The target is a UPF0033 domain-containing protein from Archaea.

Target sequence: MGGEKIDLKPLEENRYELDVRGYSCPYPEVFARRALEKIDSGEILELKLDNKPSCERVPLAVEEEGHECLDVDQLEKALWIIRIRKKIN

Starting nanobody, numbered sequentially rather than by an antibody scheme: EVQLVESGGGLVQPGGSLTLSCAASGFTFEFSNMAWYRQAPGKKRELVAGISLIGKIKYMDSVKGRFTISRDNAKNSVYLQMNSLRAEDTAVYYCARVLGIWYPDPDDVTSWGQGTLVTVSS

The two are predicted to dock like this:
Amino acid sequence: MGGEKIDLKPLEENRYELDVRGYSCPYPEVFARRALEKIDSGEILELKLDNKPSCERVPLAVEEEGHECLDVDQLEKALWIIRIRKKIN
Amino acid sequence: EVQLVESGGGLVQPGGSLTLSCAASGFTFEFSNMAWYRQAPGKKRELVAGISLIGKIKYMDSVKGRFTISRDNAKNSVYLQMNSLRAEDTAVYYCARVLGIWYPDPDDVTSWGQGTLVTVSS
């Protein structure tokens, strides 16, 4: 639908950040799934979001594929962080 | 301040039942993975049951079919229904806020309750 860009940034060993603020349903969950395809088993994706409805939907989407949502944290009014562990094969 | 307060422990005969409760405060409960751990005298703490923030559940093998974990996000509470209790279930039971339920590690527990004692004895 809109333009697509995954700017997956390394944070630390085995951790990556993806900022999807500014996107609405369904794009945050689509981008989260694509980012998880690009990282290794057991690694952590930190997803930045700007709205609570996406924070409710993304965990369901990634857990359905076998990944694990570790937490959802609101750091600011329009900044949410979801931490996801890529499934371990 | 994060608080986890367990209740419902006590003395019960083998084959009996107990319901444990955990009241949580100081964090966004609906966005947290929760678990019950237990520790028998002289043993390591071990996962009993976990319930994820989306409602997925894991049980240790020895309690499957006898114990049921549940959560009520409106009441910020986690429960453990324990049926068909056995002497080996005797332990202190701890409510825990955890990073994940599928690969349990006590070092990944972010908050512990104070514990509630369950004694199963004739």

All structures and outcomes here are computed predictions, not measurements, and real binding may differ.

## Trial 1: Positions 30, 53 and 100

The binder takes three edits: glutamate 30 to serine, leucine 53 to serine and glycine 100 to aspartate. Predicted affinity is much lower than for the parent sequence (the best design so far, here the starting one), so the edits are dropped.

In the parent, Glu30 in the CDR1 loop forms a salt bridge with target Lys52, Leu53 in CDR2 rests against target Pro59 and Cys69, and Gly100 in CDR3 grazes target Glu68 and Leu70. The variant cannot be placed reliably on the target, and no single edit can be blamed.

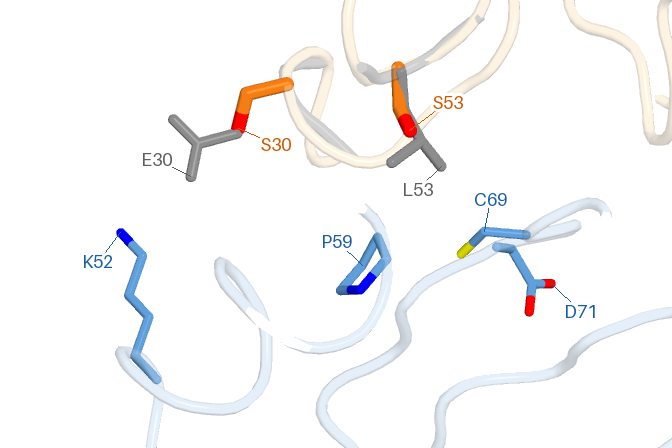
Leucine 53 to serine and glutamate 30 to serine are overlaid on the parent's pose, with old side chains gray, new ones orange, and target Lys52, Pro59, Cys69 and Asp71 blue. The close-ups each come from a single predicted structure, whose polar contacts are dashed; the discussion ignores those that don't recur across predictions.

## Trial 2: Position 100

Changing only the binder's glycine 100 to histidine is predicted to be harmful. The light contact with target Glu68 and Leu70 gives way to an uncertain pose. Glycine has no side chain and permits unusual backbone angles, so the loop may need its smallness or its flexibility. Gly100 stays.

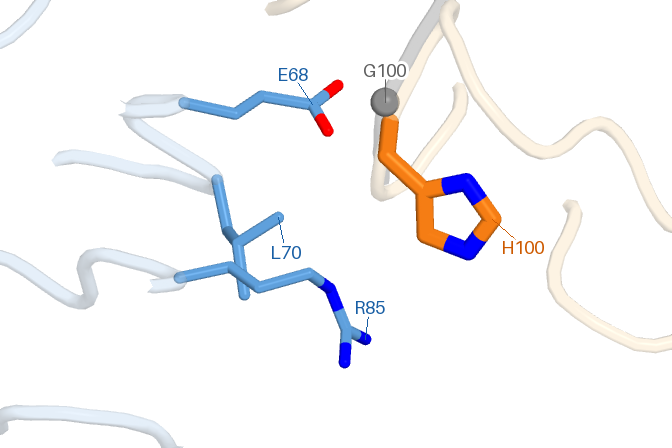
Glycine 100 to histidine is shown beside target Glu68, Leu70 and Arg85.

## Trial 3: Position 53

With the binder edit leucine 53 to valine, the modelled interaction gets much weaker. No dependable pose emerges. Valine is still hydrophobic, but it is shorter and branches nearer the backbone, so it may not reach target Pro59 and Cys69 as leucine does. Leu53 is retained.

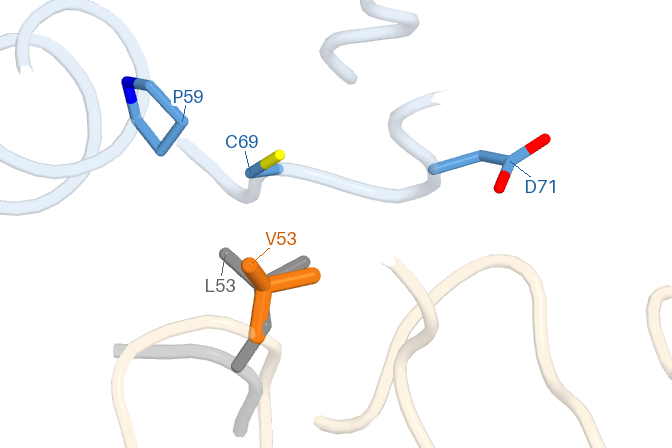
Leucine 53 to valine appears with target Pro59, Cys69 and Asp71.

## Trial 4: Position 102

The next edit, in the binder's CDR3, is tryptophan 102 to glutamate. Predicted affinity is higher, and the variant becomes the parent sequence.

Trp102 lies against target Glu68. Glu102 keeps that contact and adds a backbone hydrogen bond to the same residue. Since two glutamates would ordinarily repel, charge is an unlikely explanation. More plausibly, removing the bulky ring lets the backbone settle into place.

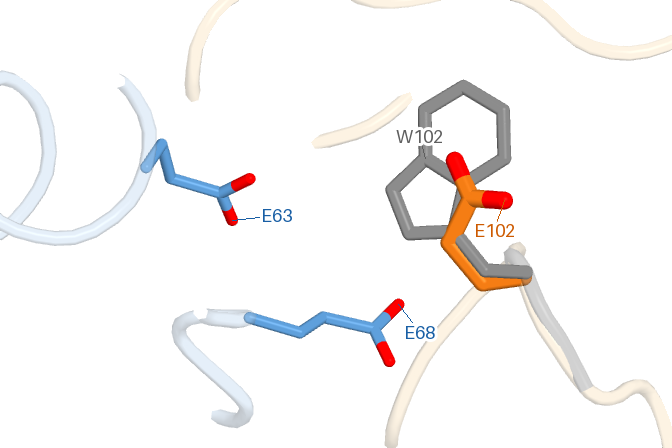
Tryptophan 102 to glutamate is shown near target Glu63 and Glu68.

## Trial 5: Position 54

A binder carrying isoleucine 54 to phenylalanine is predicted to bind much more weakly and is set aside. Ile54, in CDR2, nestles against Pro59, Leu60 and Glu63 on a target helix, whereas the variant has no trustworthy placement. The rigid aromatic ring is probably too large for this site.

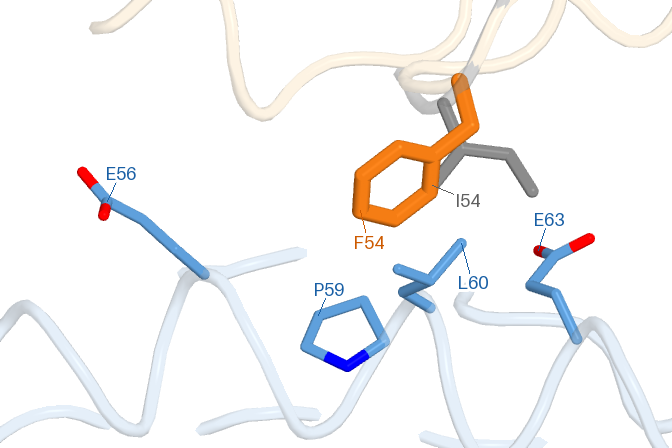
Isoleucine 54 to phenylalanine appears with target Glu56, Pro59, Leu60 and Glu63.

## Trial 6: Positions 30, 56 and 103

This trial combines glutamate 30 to serine, lysine 56 to arginine and tyrosine 103 to serine in the binder. The predicted effect is negative, so the parent sequence stands.

Ser30 loses the salt bridge to target Lys52, though it also escapes the like charge of target Glu56. Ser103 loses tyrosine's contact with target Ile88, while Arg56 preserves lysine's salt bridge to target Glu63. The serines are the likelier cause, but neither is tested alone.

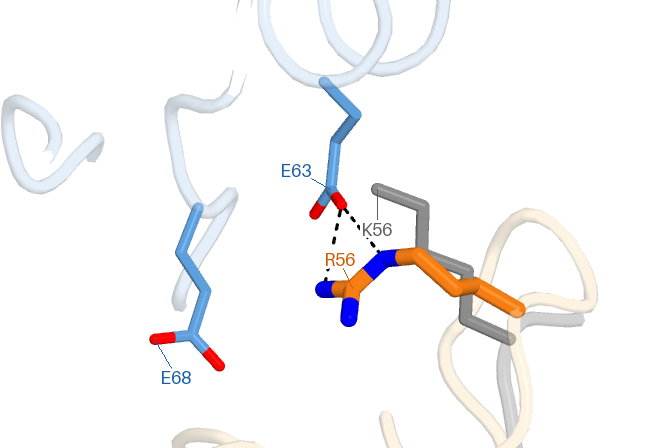
Lysine 56 to arginine is shown beside target Glu63 and Glu68.

## Trial 7: Positions 31, 32 and 54

The binder receives phenylalanine 31 to tyrosine, serine 32 to histidine and isoleucine 54 to valine. The modelled interaction gets stronger, and all three edits enter the parent sequence.

Phe31 touches target Lys52, Cys55, Glu56, Val72 and Trp80. Tyr31 stays against Val72 and Trp80, gaining a backbone-to-backbone hydrogen bond with the former and a hydrogen bond to the latter. His32 brushes target Asp71 and Val72, where serine has no stable contact. Val54 holds the same helix contacts as isoleucine, and binder Leu53 now also reaches target Asp71. The new hydrogen bonds may explain the gain, but the credit belongs to the set.

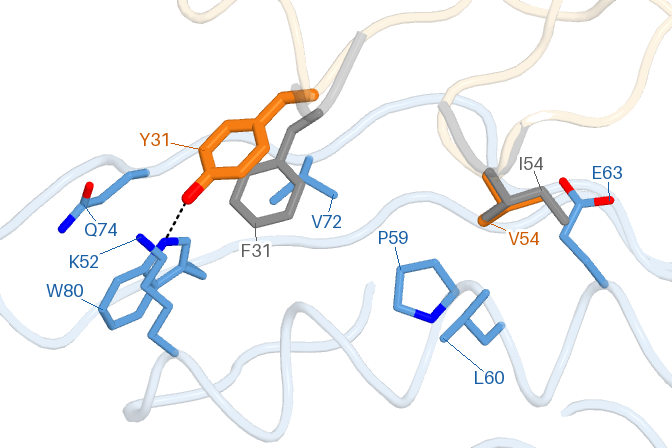
Phenylalanine 31 to tyrosine and isoleucine 54 to valine appear with target residues including Pro59, Leu60, Glu63, Val72 and Trp80.

## Trial 8: Positions 100 and 101

Together, the binder edits glycine 100 to arginine and isoleucine 101 to lysine are predicted to be very harmful, and neither is kept. In the parent, Ile101 makes a backbone hydrogen bond to target Glu68. Positive charges might seem suited to that acidic neighbour, yet the variant finds no convincing pose. Crowding at position 100 is one possibility, consistent with trial 2.

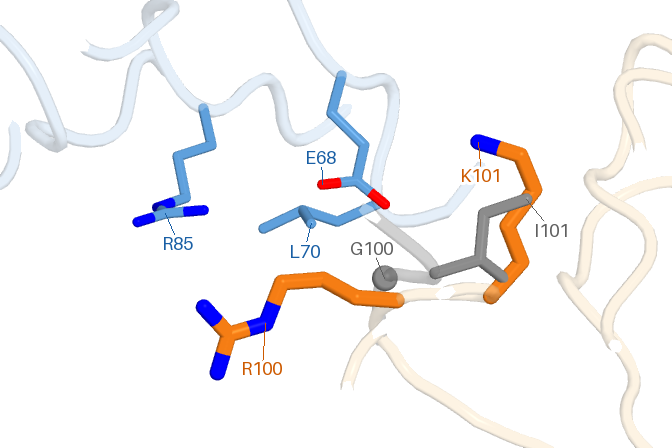
Glycine 100 to arginine and isoleucine 101 to lysine are shown near target Glu68, Leu70 and Arg85.

## Trial 9: Positions 31 and 56

Changing the binder's tyrosine 31 to valine and lysine 56 to alanine leaves predicted affinity much lower. The pose becomes unreliable. Valine lacks the ring that meets target Val72 and Trp80, and alanine cannot form a salt bridge with target Glu63, so either loss could matter. The parent sequence is unchanged.

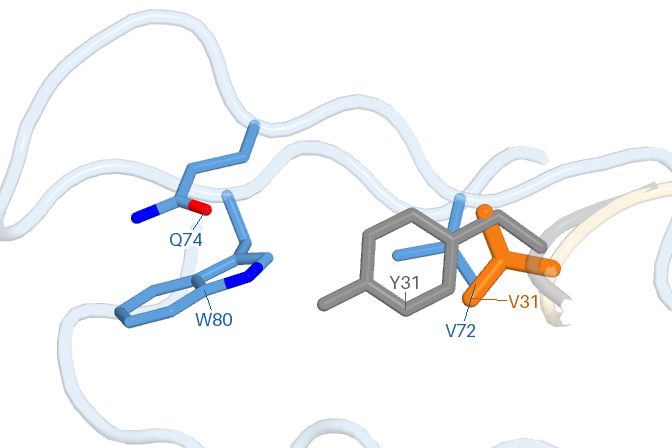
Tyrosine 31 to valine is overlaid on the parent's pose beside target Val72, Gln74 and Trp80.

## Trial 10: Position 102

The binder edit glutamate 102 to leucine is predicted to be harmless but brings no gain, so Glu102 stays. Leucine keeps both the contact with target Glu68 and the backbone hydrogen bond, suggesting that this position does not need a charge. Elsewhere, binder Tyr31 no longer leans on target Trp80 and binder Lys56 loses its salt bridge to target Glu63, without evident net cost.

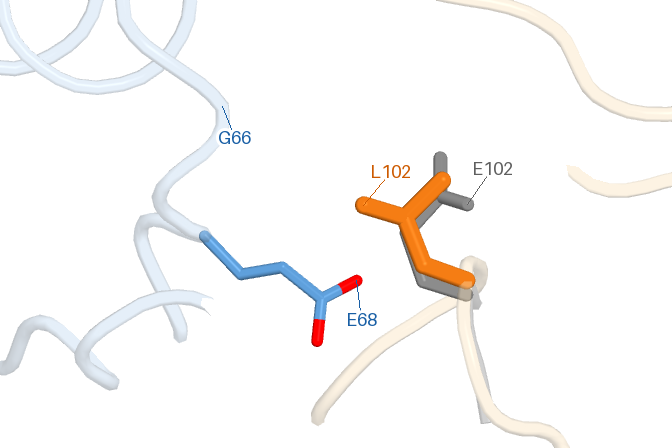
Glutamate 102 to leucine appears with target Gly66 and Glu68.

## Trial 11: Positions 101 and 103

With isoleucine 101 to threonine and tyrosine 103 to valine, the nanobody is predicted to bind more weakly, and both edits are discarded. Thr101 retains the backbone hydrogen bond to target Glu68, but Val103 falls out of contact with target Ile88. The cost could come from valine's shorter reach or from the more polar side chain at 101.

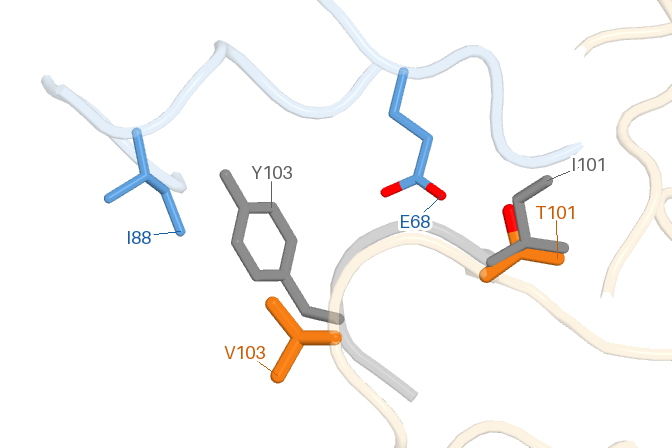
Isoleucine 101 to threonine and tyrosine 103 to valine are shown with target Glu68 and Ile88.

## Trial 12: Position 33

For asparagine 33 to tyrosine, in the binder's CDR1, the predicted effect is strongly negative. Asn33 hydrogen bonds to the backbone of Cys69 and Leu70 in a target strand, while the variant has no well-defined pose. A large ring probably cannot fit where the compact amide meets the strand. Asn33 stays.

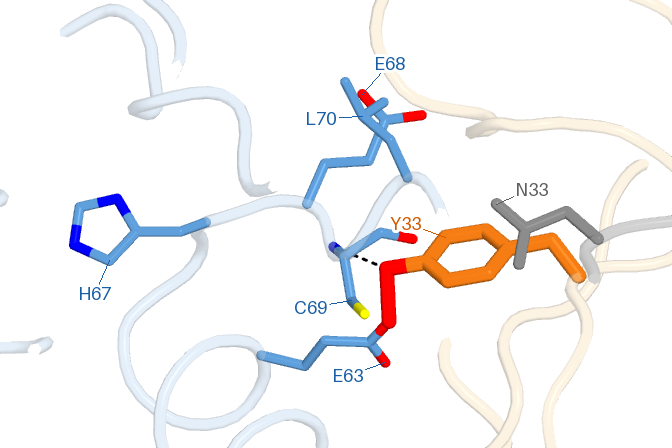
Asparagine 33 to tyrosine appears beside target Glu63, His67, Glu68, Cys69 and Leu70.

## Trial 13: Positions 54, 100 and 102

The binder edits are valine 54 to glutamate, glycine 100 to aspartate and glutamate 102 to aspartate. The modelled interaction gets far weaker, and none is carried forward.

Without a reliable pose, only the parent offers clues. Glu54 would put a charge against target Pro59 and Leu60, close to acidic Glu63, and Asp100 would sit near target Glu68. Charge burial and repulsion may both contribute.

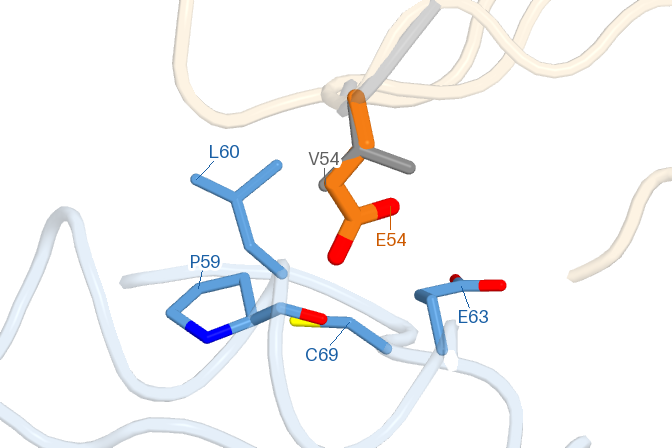
Valine 54 to glutamate is overlaid on the parent's pose near target Pro59, Leu60, Glu63 and Cys69.

## Trial 14: Positions 56 and 108

Pairing lysine 56 to arginine with aspartate 108 to glutamate in the binder is predicted to be helpful. This variant is the new parent sequence.

Lys56 engages target Glu63 alone, whereas Arg56, with its broad guanidinium group, forms salt bridges to target Glu63 and Glu68. Glu108 maintains aspartate's salt bridge to target Arg85 on a longer side chain. Better reach may be the benefit, although neither edit is isolated.

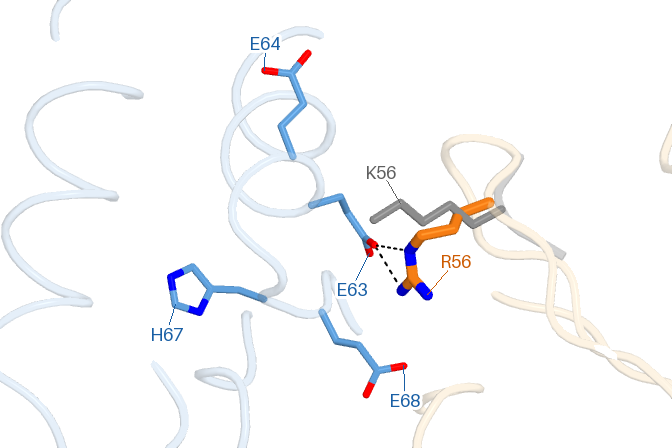
Lysine 56 to arginine is shown with target Glu63, Glu64, His67 and Glu68.

## Trial 15: Positions 31 and 53

After the binder edits tyrosine 31 to aspartate and leucine 53 to proline, predicted affinity is far lower, so the parent sequence stands. The variant's placement is uncertain. Aspartate removes the aromatic ring beside target Val72 and Trp80. Proline constrains the backbone and probably cannot cover target Pro59, Cys69 and Asp71 as leucine does.

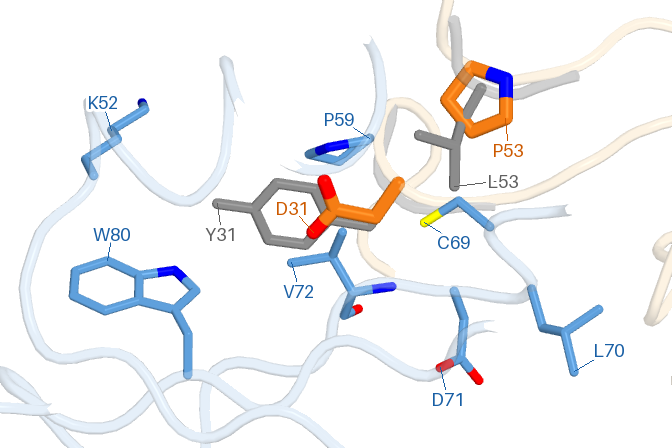
Tyrosine 31 to aspartate and leucine 53 to proline are overlaid on the parent's pose, with target residues including Pro59, Cys69, Asp71, Val72 and Trp80.

## Trial 16: Positions 31 and 103

Here the binder carries tyrosine 31 to methionine and tyrosine 103 to lysine. The predicted effect is negative, and both tyrosines stay.

Met31 preserves the packing and backbone hydrogen bond with target Val72 but loses the hydrogen bond to target Trp80. Lys103 gives up contact with target Ile88 and brings a positive charge near target Arg85, where repulsion is likely. Either change could account for the decline.

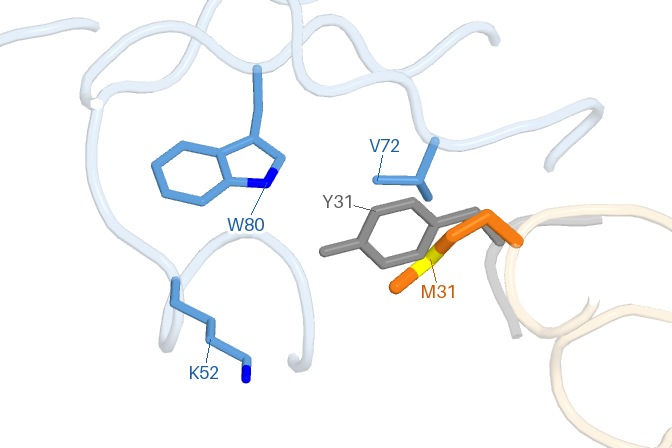
Tyrosine 31 to methionine appears with target Lys52, Val72 and Trp80.

## Trial 17: Position 103

Changing the binder's tyrosine 103 to glutamine leaves predicted affinity about the same, and the edit is not adopted. Tyr103 lies against target Ile88 and hydrogen bonds to its backbone, while Gln103 only skims target Arg85 and Ile88. Binder Glu102 also comes near the like charge of target Glu68. The contacts look poorer and do not explain the result, which cautions against blaming earlier declines on the Ile88 contact alone.

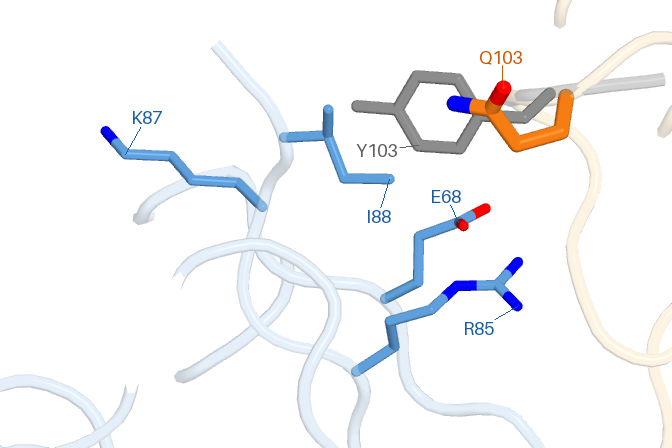
Tyrosine 103 to glutamine is shown near target Glu68, Arg85, Lys87 and Ile88.

## Trial 18: Positions 101, 103 and 108

The binder's CDR3 takes isoleucine 101 to arginine, tyrosine 103 to leucine and glutamate 108 to aspartate. The variant is predicted to bind much more weakly and is dropped.

Arg101 keeps the backbone hydrogen bond and adds salt bridges to target Glu63 and Glu68, and binder Arg56 gains packing against that same Glu63. However, Leu103 and Asp108 lose hold of target Ile88 and Arg85, respectively. Those losses may outweigh new bridges to glutamates that Arg56 already engages.

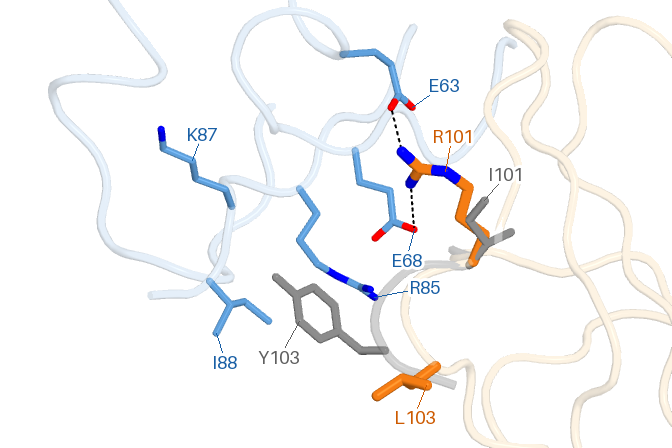
Isoleucine 101 to arginine and tyrosine 103 to leucine appear with target Glu63, Glu68, Arg85, Lys87 and Ile88.

## Trial 19: Positions 106 and 107

With proline 106 to glutamate and aspartate 107 to serine in the binder, the modelled interaction gets stronger, and both edits are kept. Neither position touches the target consistently before or after, so contacts do not explain the gain. An indirect effect on the shape of CDR3 is possible.

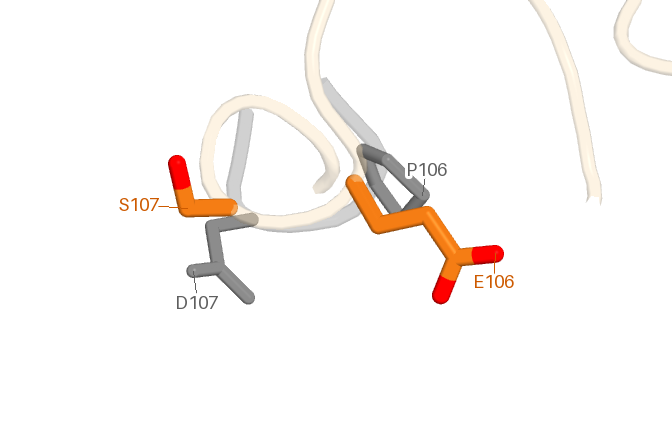
Proline 106 to glutamate and aspartate 107 to serine are shown with no target residue close enough to draw.

## The resulting design

The best design carries the edits of trials 4, 7, 14 and 19, and is predicted to bind much more tightly than the starting nanobody, with a confidently modelled interface.

Final sequence: EVQLVESGGGLVQPGGSLTLSCAASGFTFEYHNMAWYRQAPGKKRELVAGISLVGRIKYMDSVKGRFTISRDNAKNSVYLQMNSLRAEDTAVYYCARVLGIEYPDESEVTSWGQGTLVTVSS

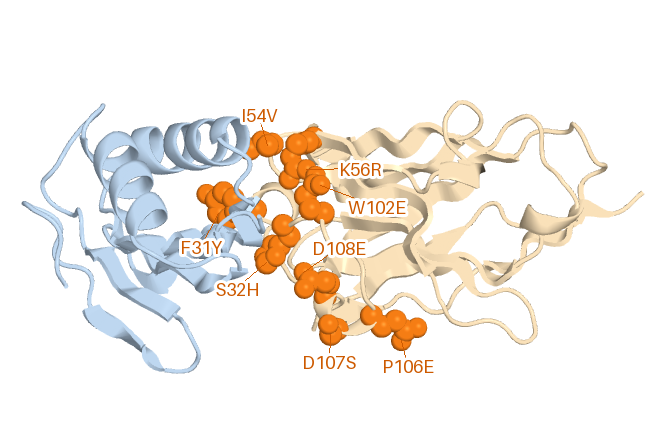
The whole final complex shows the target in pale blue, the binder in pale orange and side chains that differ from the start as orange spheres.

Against this target, the predictions favor a binder that meets the strand from Glu68 to Val72 with hydrogen bonds involving the backbone. Binder Tyr31, Asn33, Ile101 and Glu102 supply these. Position 31 appears to suit an aromatic ring and 33 a compact amide, while 102 accepts glutamate or leucine in preference to tryptophan.

At the target helix, they favor closely fitted aliphatic side chains: leucine at binder position 53 and valine or isoleucine at 54. The favored charge pairs join binder Arg56 to target Glu63 and Glu68, and binder Glu108 to target Arg85. Near target Ile88, binder position 103 takes tyrosine or glutamine.

The predictions argue against large rings at binder positions 33 and 54, shortening Leu53 and replacing Gly100. Less certainly, because the evidence comes from combined edits, they also disfavor acidic residues at 31 and 54 and positive charges at 101 and 103.